Our target is TsaE, a tRNA threonylcarbamoyladenosine biosynthesis protein from Rhodospirillales.

Here is the target sequence: MPSFDLASENDTARLGARLAGLARPGDVLALSGGLGAGKTALARAFIRAYLGNPQEEVPSPTFTLAQIYEGEKGQVWHLDLYRLEKPDDALELGIEEAFQDAVSLIEWPERLGALLPARALHVDLAFGAGEGERRAQLTGWRERLDA

And here is the starting minibinder: SRERIRRFEERLFKYLVRRLMKYFERGDYEELYELMKDIIEYVKENGFSKDKKLLEEFMKKIEEGEIDEDLVKEFIKFLKKLV

Computed backbone of the complex, before any changes:
């Protein structure tokens, strides 16, 4: 499984932009890691790159659960499920309907349980050894990541 | 599709209204305050309402600490009209 050392927030942003270049409509990216591990920074860089708009405002959707972006390549759904109260709320909201034809970036993906597609790219962010350092471990997208 | 987005948005607003009501009934005013502010920003940024003056008035009253039963009821009425 590929692993990336991220020396700074700039490296996290570069990874996000790289993943945006590989993404296709219908893809799901499951972003894991503790608070402050870089999930939102990676998502922001991804969204800006995927939409082709480096000035895009990318607020955290922590309380409102979702922010949807529209671009030439389709939609990006940025989901933060930290505040999801009950597992059944995900079914009630119909979050999985986006998986058909939008790109979904999901923070705290464990809140979805079985609703998370097996095809999802898992991006696991962890703190690194030094201050400001992070590590990313990617599981999925085998062919795309090897190219 | 746009139909899929519209259905999600309707479900999301109903869910958010239920959470607002729950926080208000429990007296959880810090969570209520944060949720109301975030909803106003969400409505503004996504164009769900063109009434900028009303959104500014809600935000002003919340920031001044004027959260009372009437403000919460008016805010919920406003949200229900959006969907």
């Amino acid at each position: 499984m590929p692993s990336f050392d991220l020396a700074s927030e700039n490296d996290t942003a570069r990874l996000g932009a790289r993943l945006a270049g590989l993404a296709r409509p219908g893809d799901v990216l499951a972003l894991s890691g503790g608070l402050g591990a870089g999930k939102t920074a990676l998502a922001r860089a991804f969204i800006r790159a995927y939409l082709g708009n480096p000035q895009e405002e990318v607020p955290s959707p922590t309380f409102t659960l979702a922010q949807i972006y529209e671009g030439e390549k389709g939609q990006v759904w940025h989901l933060d499920l930290y505040r999801l109260e009950k597992p059944d709320d995900a079914l009630e909201l119909g979050i999985e309907e986006a998986f058909q034809d939008a790109v979904s970036l999901i923070e705290w993906p464990e809140r979805l349980g079985a609703l998370l597609p097996a095809r999802a790219l898992h991006v696991d962010l962890a703190f690194g050894a030094g201050e400001g350092e992070r590590r990313a471990q990617l599981t999925g997208w085998r062919e795309r990541l090897d190219a | 599709s746009r139909e899929r987005i519209r259905r999600f948005e309707e479900r999301l607003f109903k869910y958010l209204v239920r959470r607002l009501m729950k926080y208000f009934e429990r007296g959880d005013y810090e969570e209520l305050y944060e949720l109301m502010k975030d909803i106003i920003e969400y409505v503004k940024e996504n164009g769900f309402s063109k009434d900028k003056k009303l959104l500014e008035e809600f935000m002003k009253k919340i920031e001044e600490g004027e959260i009372d039963e009437d403000l919460v009821k008016e805010f919920i009425k406003f949200l229900k009209k959006l969907v």

Every structure and binding effect we discuss is a computational prediction, not a laboratory measurement.

## Mutant 1: F8R

Our first change is F8R, and the predicted effect on the binder's hold is a far looser grip. In the parent, F8 on the first helix lies against the target's A66, I68, W77 and L93. With arginine there, the binder cannot be placed on the target with confidence. Presumably, in these surroundings, a charged group is a poor substitute for a ring on a greasy patch. We keep the parent.

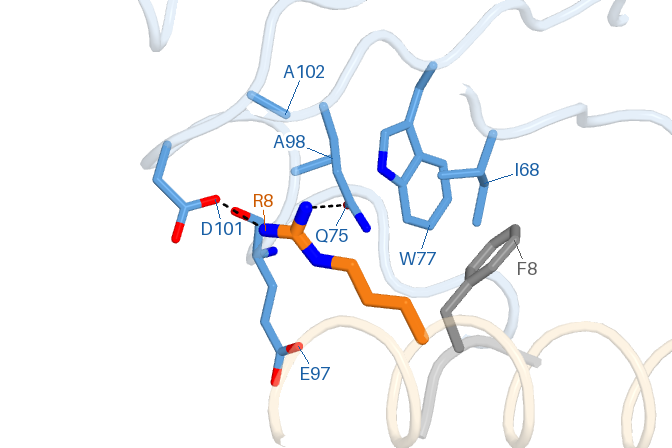
F8R, with the old side chain in gray, the new one in orange, and target residues including I68, W77 and E97 in blue. Dashes in these pictures mark polar contacts in a single prediction; only those that persist from model to model count as bonds in the text.

## Mutant 2: R7Q, L16M, E45A

If we make R7Q, L16M and E45A together, we expect the mutant to match the parent as a binder. Q7 gives up a salt bridge to the target's E97, and A45 loses glutamate's faint contact with the target's P59 and Q67. Meanwhile M16 just grazes the target's L65, and the binder's R4 gains a hydrogen bond to the target's Q75. These effects may be small, or they may cancel. The parent stays.

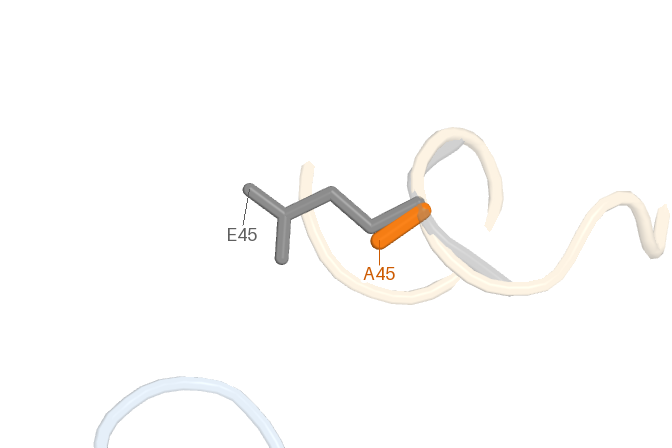
E45A, with the old binder laid onto the new pose and no target residue near enough to draw.

## Mutant 3: E45R

The E45R mutant is predicted to bind far more tightly than the parent. On the second helix, glutamate only brushes the target's P59 and Q67, whereas arginine settles against both. The binder's E31 also picks up the target's F63. The longer side chain probably closes a gap, and a positive charge may suit the nearby acidic residues, the target's E56 and E57. This becomes our parent.

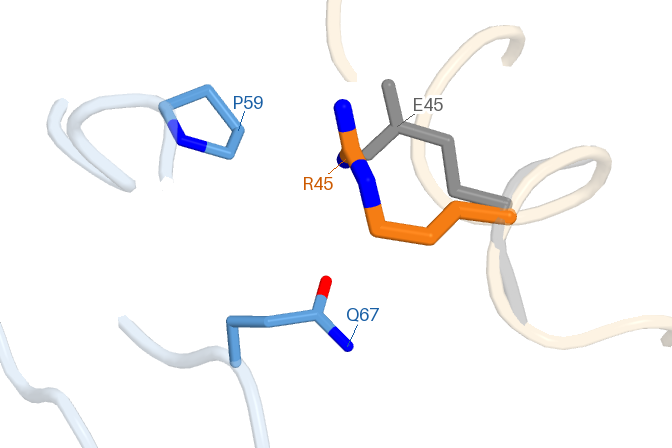
E45R beside the target's P59 and Q67.

## Mutant 4: L16V

Now the change is L16V, and the modelled hold is looser. In our new parent, L16 on the first helix rests against the target's T64. Valine makes no lasting contact, although the binder's D38 gains a hydrogen bond to the target's T62. The likely lesson is that position 16 needs enough length to reach this loop. We keep leucine.

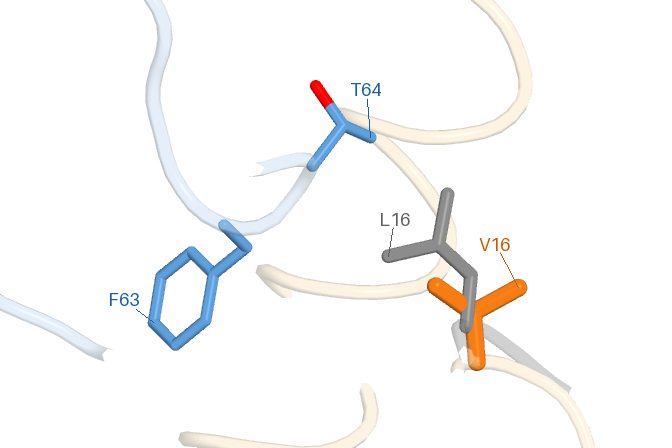
L16V with the target's F63 and T64.

## Mutant 5: R4L, L12V

With R4L and L12V in place, the parent is predicted to be the better binder by a wide margin. R4 lies along the target's E97, hydrogen-bonds to its Q100 and pairs with its D101, and leucine does none of this. V12 keeps the target's L65 but loses its L93. On the second helix, E31, E34 and L35 all let go of the target's F63, though D38 finds a salt bridge to the target's R83. We cannot divide the blame between the mutations, and we take neither.

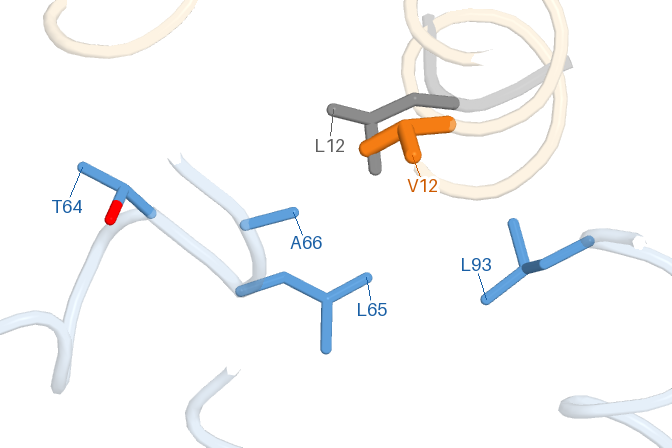
L12V among the target's T64, L65, A66 and L93.

## Mutant 6: L16A

The L16A mutant should, by prediction, bind far less tightly than the parent. Alanine trades leucine's contact with the target's T64 for one with its F63, and the binder's L12 now touches both. The binder's Y23 gains a hydrogen bond to the target's E85, but its R4, R11 and Y15 lose their links to the target's Q100, L93 and L65, respectively. A side chain this short seems to let the helix shift, at a cost along its length. Leucine stays.

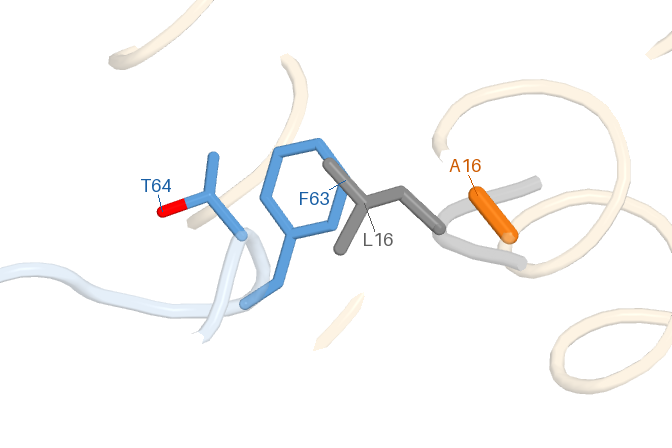
L16A next to the target's F63 and T64.

## Mutant 7: S1D, R2E

Next we change the binder's tip, with S1D and R2E, and the computed hold is looser. Position 1 only skims the target's D101, whether it is serine or aspartate, but E2 loses arginine's salt bridge to the target's E70. Both mutations bring negative charge toward an acidic surface, so repulsion is a plausible explanation. We keep the parent.

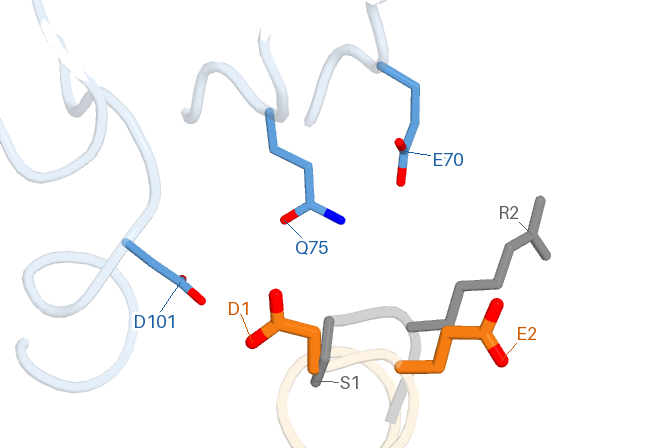
S1D and R2E near the target's E70, Q75 and D101.

## Mutant 8: R2Q, R18D, D38G

If R2Q, R18D and D38G go in, the parent is expected to be roughly matched. Q2 and D18 give up salt bridges to the target's E70 and E92, respectively. G38 loses aspartate's contact with the target's F63 and only grazes its T64. The contacts don't explain why this costs so little, but they do warn us against treating every salt bridge as essential. The parent stays.

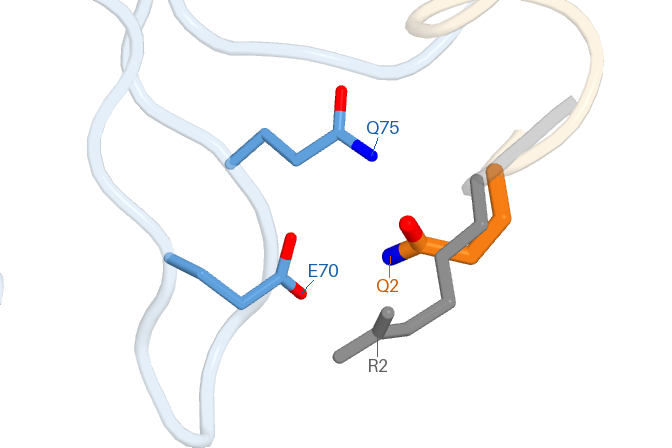
R2Q with the target's E70 and Q75.

## Mutant 9: I5L, F8R, D38E

The mutant combining I5L, F8R and D38E is predicted to bind more tightly than the parent. L5 keeps the target's E70 but leaves its I68 and Q75. R8 holds on to only W77 from the target's greasy patch, and now hydrogen-bonds to the target's Q75 and E97 backbone and forms a salt bridge with its D101. The binder's R4 loses the target's E97 and Q100, while its R11 moves from the target's L93 backbone to that of L91 and E92.

Now look at position 38. Aspartate simply leans on the target's F63. Glutamate, one carbon longer, hydrogen-bonds to the backbone of the target's T62, F63 and T64, and to both threonine side chains. Remember that F8R alone, in the starting design, is predicted to be very damaging. Perhaps a better anchored second helix lets arginine find polar partners, but no mutant isolates that. All three mutations go forward.

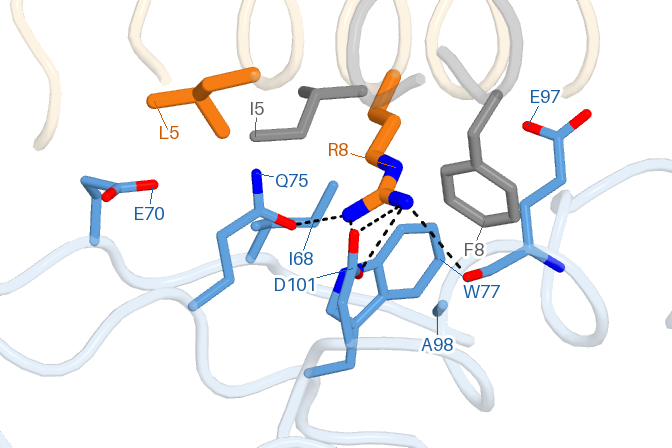
F8R and I5L with target residues including I68, E70, Q75, W77, E97 and D101.

## Mutant 10: R19Q, R26Y, R45Y

Here the changes are R19Q, R26Y and R45Y, and the predicted hold is far looser. Q19 loses a hydrogen bond to the target's F63 backbone and a contact with its L65. Y26 loses a salt bridge to the target's E85. Y45 leaves the target's E57, P59 and Q67 for its E56 and Y69. The binder's R11 also loses its backbone hydrogen bonds. Removing so much positive charge opposite an acidic surface probably hurts, though we can't single out one arginine. We keep them all.

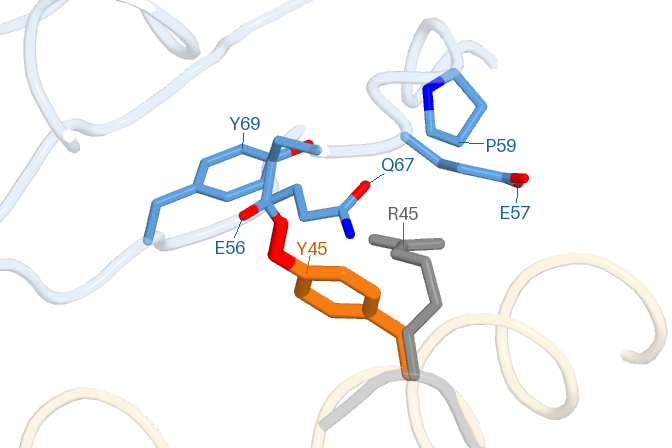
R45Y among the target's E56, E57, P59, Q67 and Y69.

## Mutant 11: R8Y, R11T

Put in R8Y and R11T, and the parent is expected to remain the better binder. Y8 keeps arginine's neighbors, but its link to the target's D101 is a hydrogen bond in place of a salt bridge. T11 loses the hydrogen bonds to the target's L91 and E92 backbone, probably because it is too short. The binder's R4 also parts from the target's D101. Either mutation could contribute, and neither goes forward.

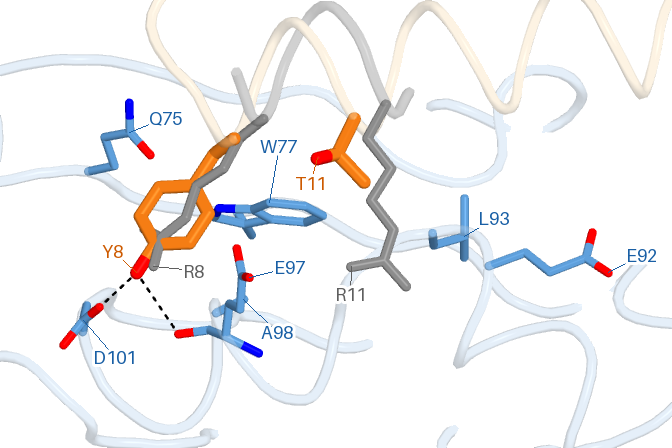
R8Y and R11T with target residues including W77, E92, L93, E97 and D101.

## Mutant 12: L5Q, R11V

The L5Q and R11V mutant should, in the model, bind less tightly than the parent. Q5 touches the target's E70 just as leucine does. V11, like threonine, loses the backbone hydrogen bonds and only brushes the target's E92, L93 and G94. That shared loss suggests position 11 needs a long hydrogen-bond donor, although we never change it alone. The parent stays.

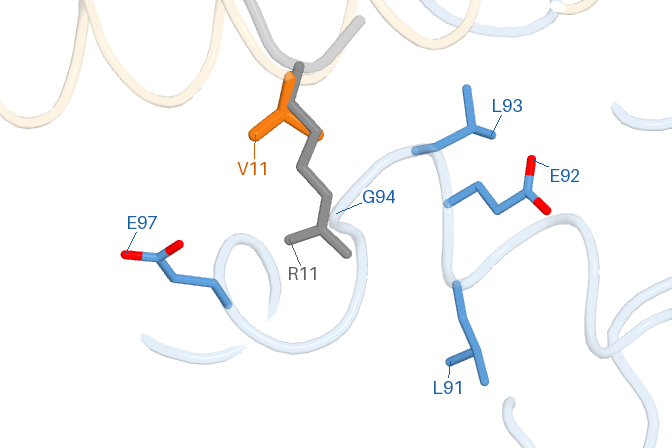
R11V beside the target's L91, E92, L93, G94 and E97.

## Mutant 13: L16N, Y42Q

The changes now are L16N and Y42Q, and the computed hold is tighter. Asparagine, similar in length to leucine, keeps the contact with the target's T64 and adds a hydrogen bond to its backbone. On the second helix, Y42 lies against the target's Q67 and hydrogen-bonds to its I68 backbone. Glutamine instead bonds to the target's T64, Q67 and A66 backbone. The binder's L12 gains the target's I68, W77 and L93, while a few contacts elsewhere slip away.

Amides can both donate and accept hydrogen bonds, which plausibly suits this exposed loop and strand. The credit belongs to the pair, and both go forward.

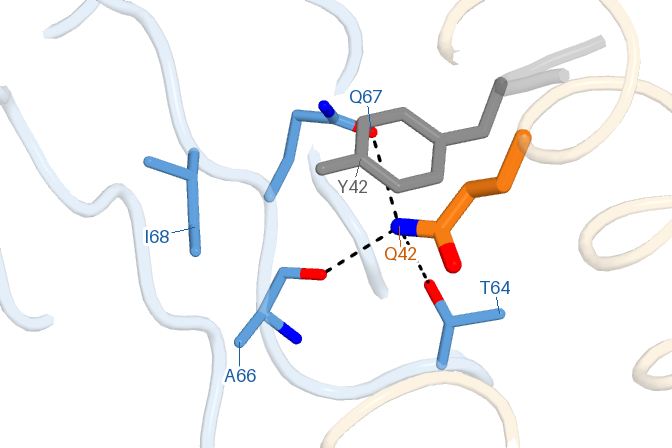
Y42Q with the target's T64, A66, Q67 and I68.

## Mutant 14: I39M

If we make I39M, the parent is predicted to be matched. Both side chains only skim the target's T64 from the second helix. The binder's E38 regains a contact with the target's P61, to no evident benefit. We keep isoleucine.

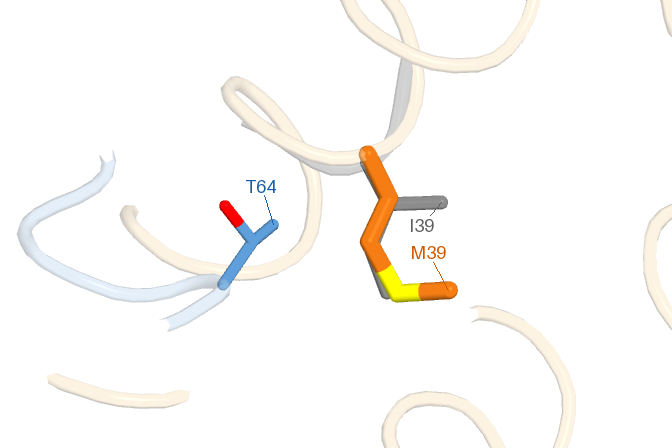
I39M near the target's T64.

## Mutant 15: I67V

The I67V mutant is expected to bind about as well as the parent. This binder loop position makes no lasting contact with either side chain. Elsewhere, the binder's R45 gains a hydrogen bond to the target's I68 backbone, and its Q42 loses one to the target's Q67. The parent stays.

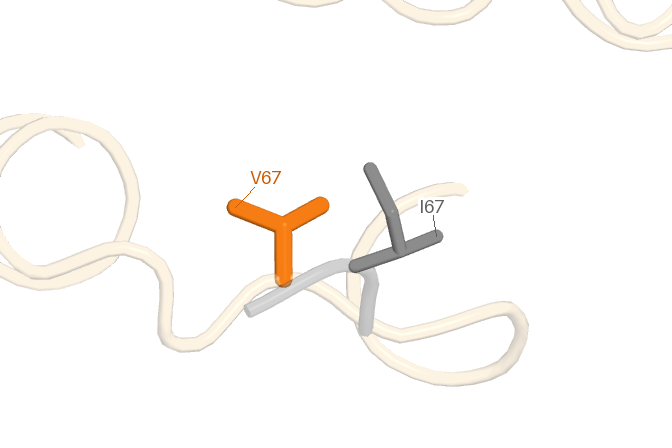
I67V, with no target residue near enough to draw.

## Mutant 16: K80R

The change is K80R, and the predicted hold is neither tighter nor looser. Neither lysine nor arginine engages the target from the fourth helix, and the charge is unchanged. The binder's E38 again picks up the target's P61. We keep lysine.

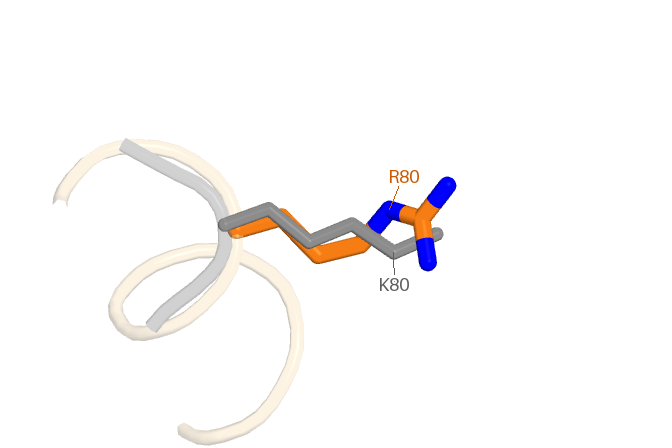
K80R, with no target residue close enough to show.

## What TsaE wants from a binder

Our best design is mutant 13, carrying I5L, F8R, L16N, D38E, Y42Q and E45R. Its interface is modelled with confidence, and it is predicted to bind far more tightly than the starting design.

Here is its sequence: SRERLRRREERLFKYNVRRLMKYFERGDYEELYELMKEIIEQVKRNGFSKDKKLLEEFMKKIEEGEIDEDLVKEFIKFLKKLV

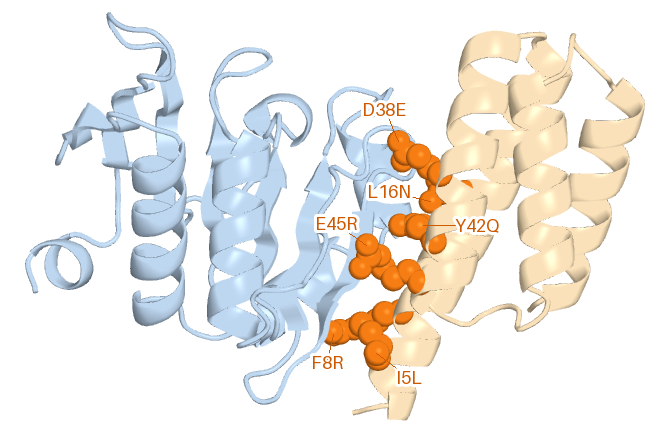
The final complex, with the target in pale blue, the binder in pale orange and the side chains that differ from the start as orange spheres.

So what do the predictions favor? On the first helix, they favor arginines facing acidic ground: the binder's R4, R7 and R8 near the target's E97 and D101, R11 reaching the target's L91 and E92 backbone, and R19 and R26 toward the target's F63 backbone and E85. Among these sits a hydrophobic center, with the binder's L12 on the target's A66, I68, W77 and L93, flanked by the binder's L5 and Y15.

Around the target's T62 to Q67, they favor polar side chains long enough to hydrogen-bond to the backbone: the binder's N16, E38 and Q42. The binder's E31, E34 and L35 cover the target's F63. The clearest gain from a single mutation is the binder's R45, which ends up paired with the target's E56.

They argue against short side chains at binder position 16 and, less directly, at 11 and 12. They also disfavor an acidic tip and removing several interface arginines for uncharged residues, as in mutant 10. And they favor arginine at position 8 only in company, so judge each mutation in the design that surrounds it.